# Nanobody variants against a Paenibacillus DUF4367 domain-containing protein

Target sequence: MKIIKYLITLSILFVITSCMNNSEPLTKNYEHFNEQSVKFIESKLIFVPENPTYIPINITNETASLESYDSKDGKFKEVVFHYRNTEKNQLYNLIITFEETRKIYNEDNIALGKESLNLNNNIKGYYEEDGTAQTLWWIKNDLTYRFVYFLYQGQSKIDKQELIASANSMKN

Starting nanobody, numbered sequentially rather than by an antibody scheme: EVQLVESGGGLVQPGRSLTLSCAASGFLAGYNFVGWYRQAPGKQRELVAAIFFASTIYADSVKGRFTISRDNAKNSIYLQMNSLRPEDTALYYCAAKNMYESKWYWGQGTQVTVSS

Predicted complex (target, then binder):
């Protein structure tokens, strides 16, 4: 029997997405990100993501979920990081998706009047908001990165420049 | 596309429990946001609870009393409401969204009334 004393580690058993149109994976949460948890998440992805060094809320809880299981590779094509302030009901998320799955939707949505923005390193970002969320997304190295800040209890919007700052803080 | 139908509302006394159900007519697993909203007379619609990918979200007023769950195999979303209070009285709506698309899907609502 294994005793895990230094790390909250969840084994992720992914229920098949290869059964055609029923594709949402079984996911597990990791409450704390440390170097070992980050390495575990990265070992399960078909890509190596950049990670933000700036998040525009005071974080009290961090979790992640692995999504879009690819049975051919035995790895996941999507990760969602959840940054929370549980005292203020703030939920800020980073979704990173291997572009193959989402290519058409991301590029085609530009033509629908999304606001385009300049990010660092000549990267074009796309900003949108509605009554439920503020979203900034961009494409880099066949990955789609998407920040989502939820607006769900009459909370004030954050300045879109805060989402841009998160995007510009991404590092390997 | 998905159609959502809520059930399980009713009149209950304070302190009692109810379970709301939301049946989806499509592949619920394709929606990375599912949630329960409520609207009391004269109030704006507010989020009660949601599942966004693996994250759960609760309004402050319901934390510790309400629990959201989803069962993709049954195409269903649930809200367990414990320790109900008169201020929980509202029309409760089920919602689903794929965050990469613009459209929200809503049910017609189920009434919950908490009164002595």
């Amino acid at each position: 029997m294994k005793i895990i004393k230094y790390l909250i580690t969840l084994s992720i058993l992914f229920v098949i997405t290869s059964c055609m149109n029923n594709s949402e994976p079984l996911t597990k949460n990791y409450e704390h990100f440390n170097e070992q948890s980050v390495k575990f998440i990265e070992s399960k992805l078909i890509f190596v993501p950049e990670n933000p060094t700036y998040i525009p809320i005071n974080i009290t809880n961090e979790t992640a979920s692995l999504e879009s299981y690819d049975s051919k590779d035995g790895k996941f094509k999507e990760v969602v990081f959840h940054y929370r302030n549980t005292e203020k009901n703030q939920l800020y998320n980073l979704i990173i998706t291997f572009e193959e799955t989402r290519k058409i939707y991301n590029e085609d949505n530009i033509a629908l009047g999304k606001e385009s923005l300049n990010l660092n390193n000549n990267i074009k970002g796309y900003y949108e908001e509605d009554g439920t969320a503020q979203t900034l997304w961009w494409i880099k190295n066949d990955l789609t990165y998407r920040f989502v800040y939820f607006l769900y209890q009459g909370q004030s919007k954050i300045d879109k420049q805060e989402l841009i700052a998160s995007a510009n803080s991404m590092k390997n | 596309e998905v159609q959502l139908v809520e059930s399980g509302g009713g009149l209950v006394q304070p302190g009692r429990s109810l379970t709301l159900s939301c049946a989806a007519s499509g592949f619920l697993a394709g929606y990375n946001f599912v949630g329960w909203y409520r609207q009391a007379p004269g109030k704006q619609r507010e989020l009660v609870a949601a599942i966004f990918f693996a994250s759960t979200i609760y309004a402050d007023s319901v934390k510790g009393r309400f629990t959201i769950s989803r069962d993709n195999a049954k195409n269903s979303i649930y809200l367990q409401m414990n320790s109900l209070r008169p201020e929980d009285t509202a029309l409760y709506y089920c919602a689903a969204k794929n965050m990469y698309e613009s459209k929200w899907y809503w049910g017609q609502g189920t009434q919950v009334t908490v009164s002595s």

Nothing was measured in a lab: a model predicted every structure, and each outcome reflects how it scored the interface.

## F to Y at position 53 and S to A at position 55

Predicted affinity rose sharply with these two CDR2 swaps, and the variant replaced the starting design as the reference. Y53 kept the ring's contacts with target E67, E78, V80 and I95 and added a hydrogen bond to E78, a natural partner for a hydroxyl. A55 still lay against target H82 but gave up serine's hydrogen bond to target R84. Neither swap could be credited alone.

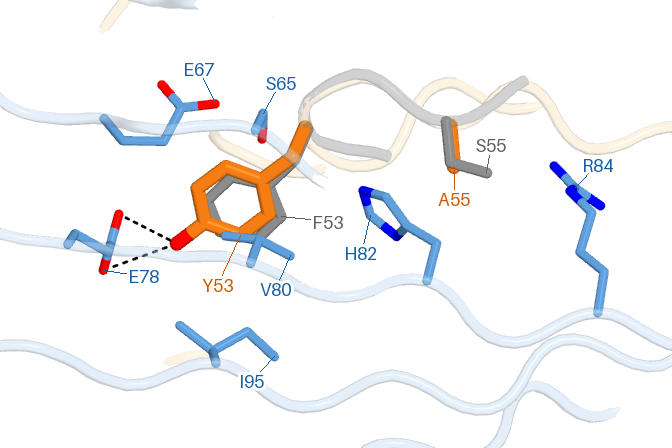
Swaps F to Y at position 53 and S to A at position 55, with old side chains gray, new ones orange, and target residues including E78, H82 and R84 blue. The close-ups each come from a single predicted structure, whose polar contacts are dashed; a bond that most other predictions lack is treated as absent in the text.

## A to G at position 54 and M to L at position 99

This pair was far inferior to the reference by the score. G54 gained a backbone hydrogen bond to target E67, but L99 lost methionine's contact with target F150 and found no stable replacement. The binder shifted, separating its I57 from target Y152 and its D60 from target N89.

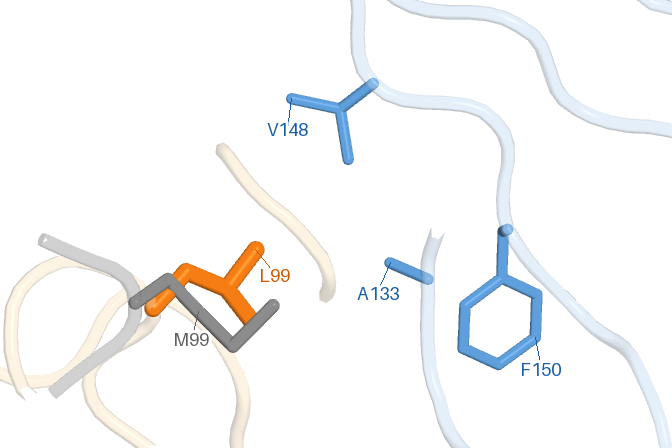
M to L at position 99, with target A133, V148 and F150.

## I to Y at position 57 and Y to K at position 100

The model judged this variant much less likely to bind. Of isoleucine's target partners, L91, F150 and Y152, Y57 kept only L91. K100 lost tyrosine's hydrogen bonds to target E78 and T97, and the binder moved. Extra bulk at 57, those lost bonds or a positive charge beside target R146 could each have contributed.

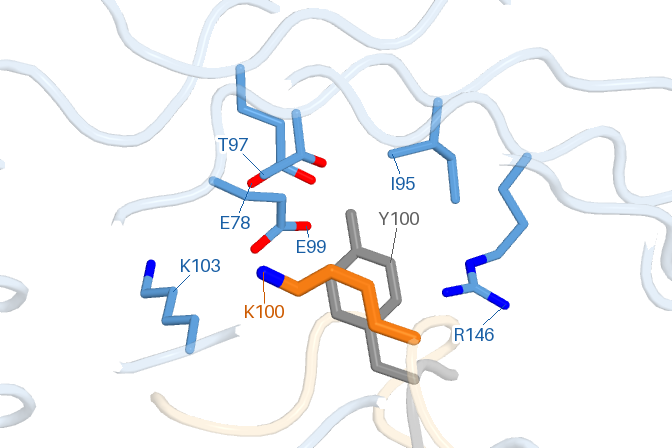
Y to K at position 100, with target residues including E78, T97 and R146.

## F to L at position 52

Predicted affinity fell steeply. F52 had rested against target N93, I95 and F150, whereas the leucine variant could not be placed reliably. This patch of strands probably needed a broad, flat ring.

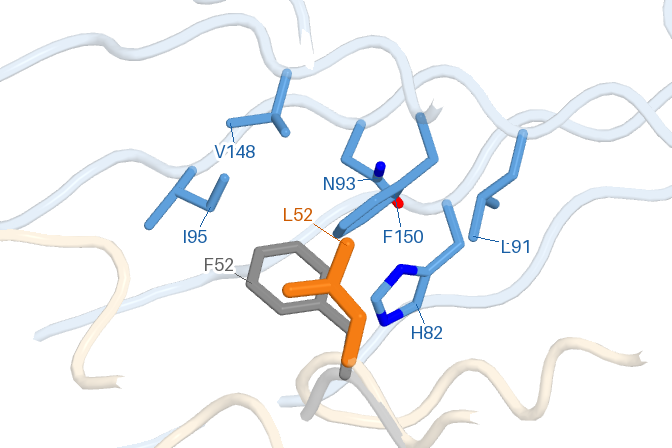
F to L at position 52, overlaid on the reference pose near target N93, I95 and F150.

## M to I at position 99

This CDR3 swap was expected to help, and the variant became the reference. Methionine had touched target F150. With the binder repositioned, isoleucine lay against target I95 and R146 and made a backbone hydrogen bond to target Y105. Its compact, branched shape may have seated the loop better.

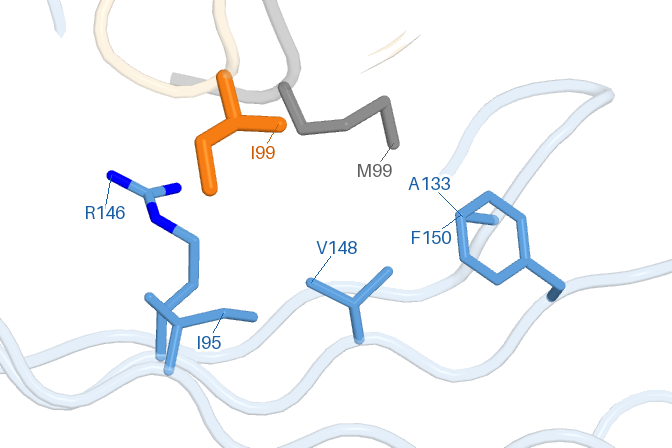
M to I at position 99, with target residues including I95, R146 and F150.

## T to K at position 56 and N to W at position 98

Together, these swaps made binding much less likely, by the model. T56 had formed a backbone hydrogen bond to target R84, while N98 had only grazed target R102. No dependable complex emerged, so the contacts could not show which larger side chain mattered.

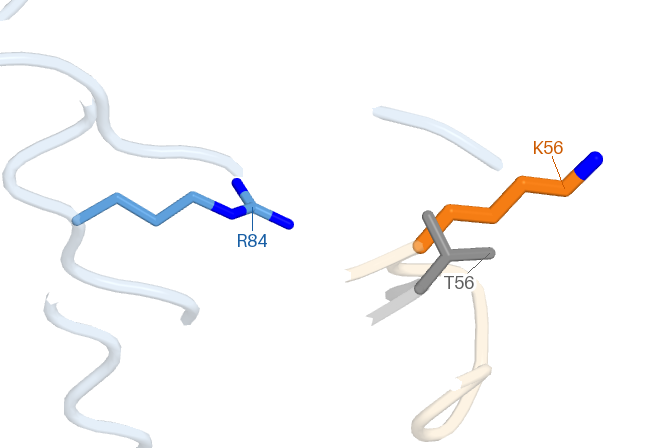
T to K at position 56, with target R84.

## Y to L at position 100

Leucine was inferior by the score. Y100 had hydrogen-bonded to target E78, T97 and, through the backbone, Y105, while nestling among T97, R102, Y105 and R146. L100 retained only R146, and the binder shifted. This largely polar site appeared to suit tyrosine's reach and hydroxyl, both of which leucine lacks.

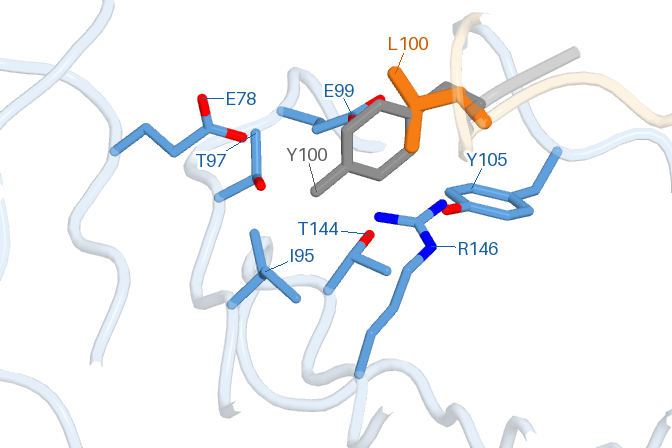
Y to L at position 100, with target residues including E78, T97, Y105 and R146.

## I to V at position 99

Shortening this side chain by one carbon lowered predicted affinity. V99 stayed against target R146 and made a backbone hydrogen bond to it, but lost target I95 and Y105. Branching near the backbone, which both residues share, was apparently insufficient without isoleucine's reach.

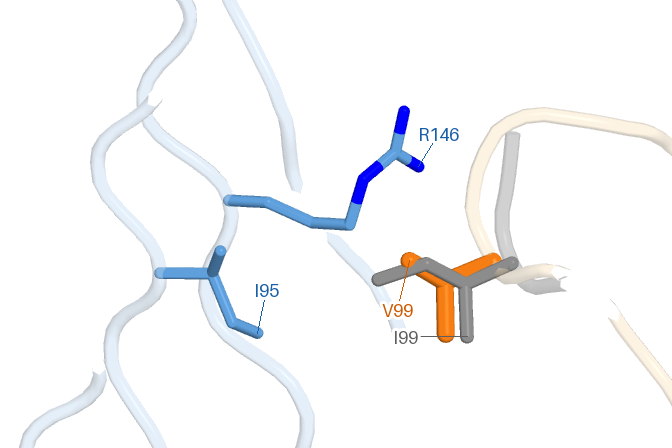
I to V at position 99, with target I95 and R146.

## A to L at position 55

This swap was expected to hurt. Alanine had touched only target H82, and leucine added target R84 and L91. However, the binder shifted and lost hydrogen bonds from its Y37 to target T132 and from its T56 to target R84. The added bulk seemed to gain local contacts at the expense of the wider fit.

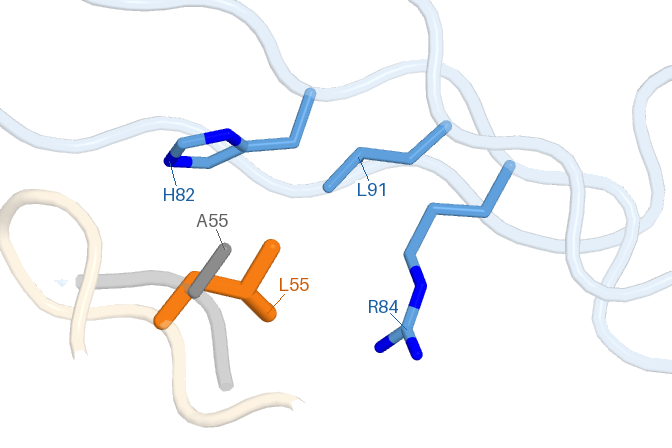
A to L at position 55, with target H82, R84 and L91.

## F to P at position 52

The proline variant was far inferior by the score. It lacked the ring that had met target N93, I95 and F150, and its placement was uncertain. Proline may also have strained the CDR2 backbone, although the leucine variant suggested that losing the ring was enough.

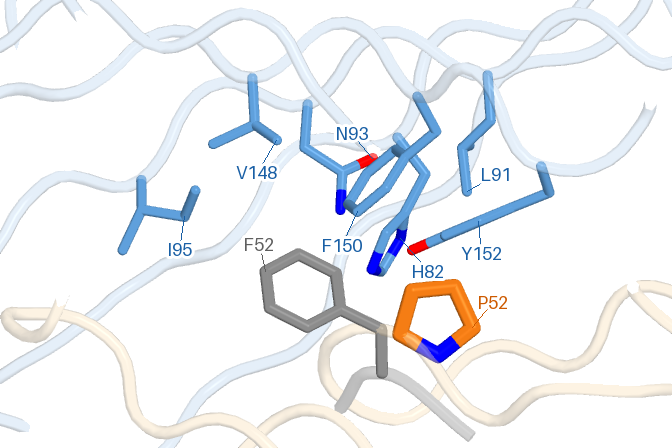
F to P at position 52, with target residues including N93, I95 and F150.

## A to S at position 54

Predicted affinity held about level, and the reference kept alanine. A54 had only brushed target S65 and H82. Serine formed a hydrogen bond to H82, and binder W104 gained one to target D130. New hydrogen bonds can bring little benefit, since polar groups give up bonds to water to make them.

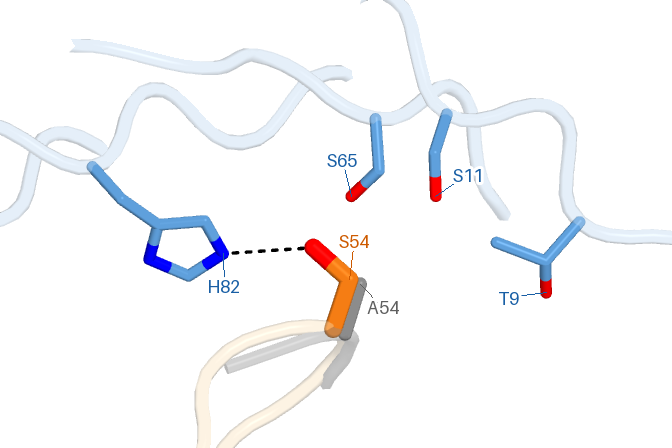
A to S at position 54, with target residues including S65 and H82.

## F to Y at position 27

This CDR1 swap was roughly neutral by the score and was not carried forward. Neither ring made lasting contact with the target, so the added hydroxyl presumably had little to act on.

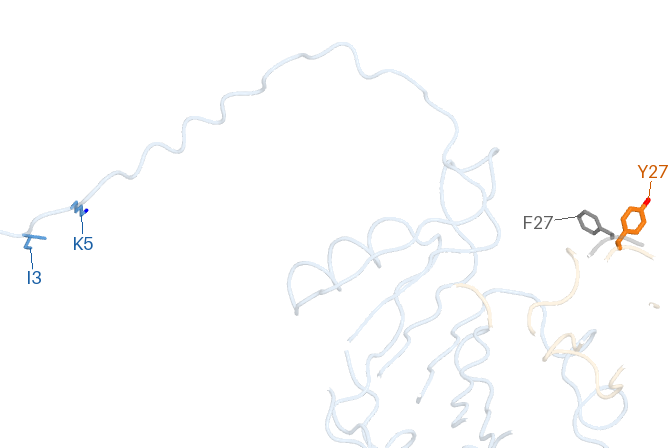
F to Y at position 27, with target I3 and K5.

## A to G at position 54

On its own, glycine caused a large fall in predicted affinity. Alanine's faint contacts gave way to a backbone hydrogen bond to target S65, but the binder moved and its F33 and Y37 both lost target T132. Since serine was tolerated, glycine's flexibility may have unsettled CDR2. This swap could also have accounted for the earlier fall when it was paired with L99.

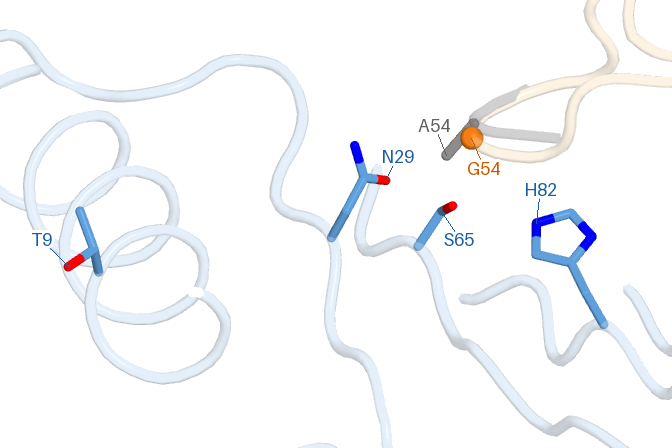
A to G at position 54, with target residues including N29, S65 and H82.

## Y to N at position 58

By the model, this variant was about as likely to bind as the reference, which stayed unchanged. N58 preserved the backbone hydrogen bond to target N89, although binder K63 lost its own bond to that residue. A contact made through the backbone plausibly left the side chain free to vary.

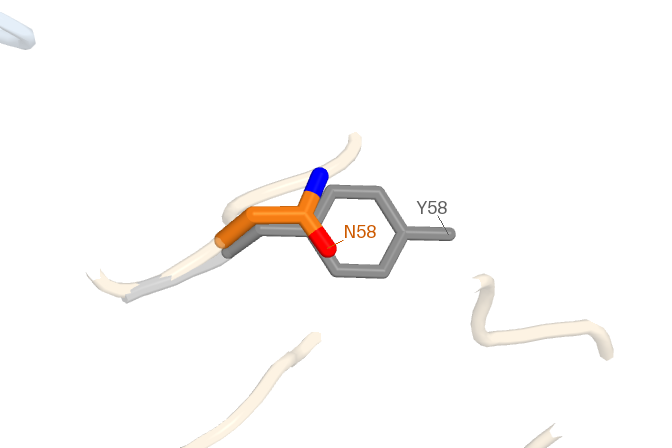
Y to N at position 58, with no target residue near enough to draw.

## F to I at position 52

Isoleucine was expected to hurt severely. Without the phenyl ring against target N93, I95 and F150, the model again found no convincing arrangement. As with leucine, hydrophobicity alone seemed unable to replace the ring's size and shape.

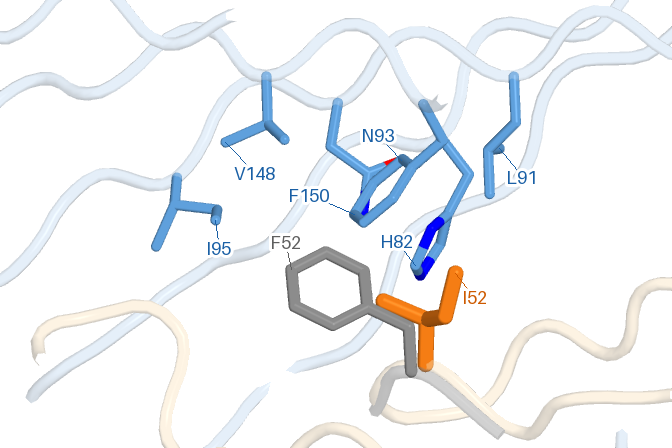
F to I at position 52, with target residues including N93, I95 and F150.

## The best design and what the predictions favored

The best design carried three swaps: F to Y at position 53, S to A at position 55 and M to I at position 99. Its interface was modelled with confidence, and its predicted affinity was far above that of the start.

Final sequence: EVQLVESGGGLVQPGRSLTLSCAASGFLAGYNFVGWYRQAPGKQRELVAAIFYAATIYADSVKGRFTISRDNAKNSIYLQMNSLRPEDTALYYCAAKNIYESKWYWGQGTQVTVSS

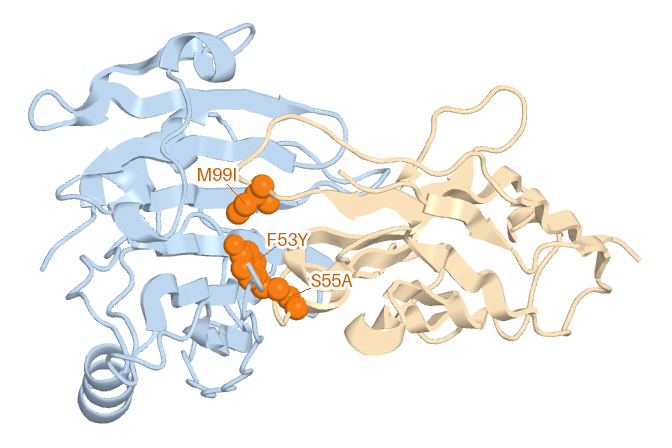
The whole final complex, with the target pale blue, the binder pale orange and side chains that differ from the start as orange spheres.

The predictions favored a binder that covered the target's strands with CDR2 and CDR3. Its central contacts were hydrophobic: F52 on target I95 and F150, I57 on target L91, F150 and Y152, and I99 reaching target I95. Tyrosines at binder positions 53 and 100 combined ring contacts with hydrogen bonds to target E78. Single swaps supported the choices at 52, 99 and 100, whereas 53 and 57 were changed only in pairs.

Between the large side chains, the model preferred small ones: alanine or serine at binder position 54, and alanine over leucine at 55. Positions 27 and 58 each tolerated the one swap tried. The predictions argued against losing the ring at 52, glycine at 54, added bulk at 55, valine at 99 and leucine at 100.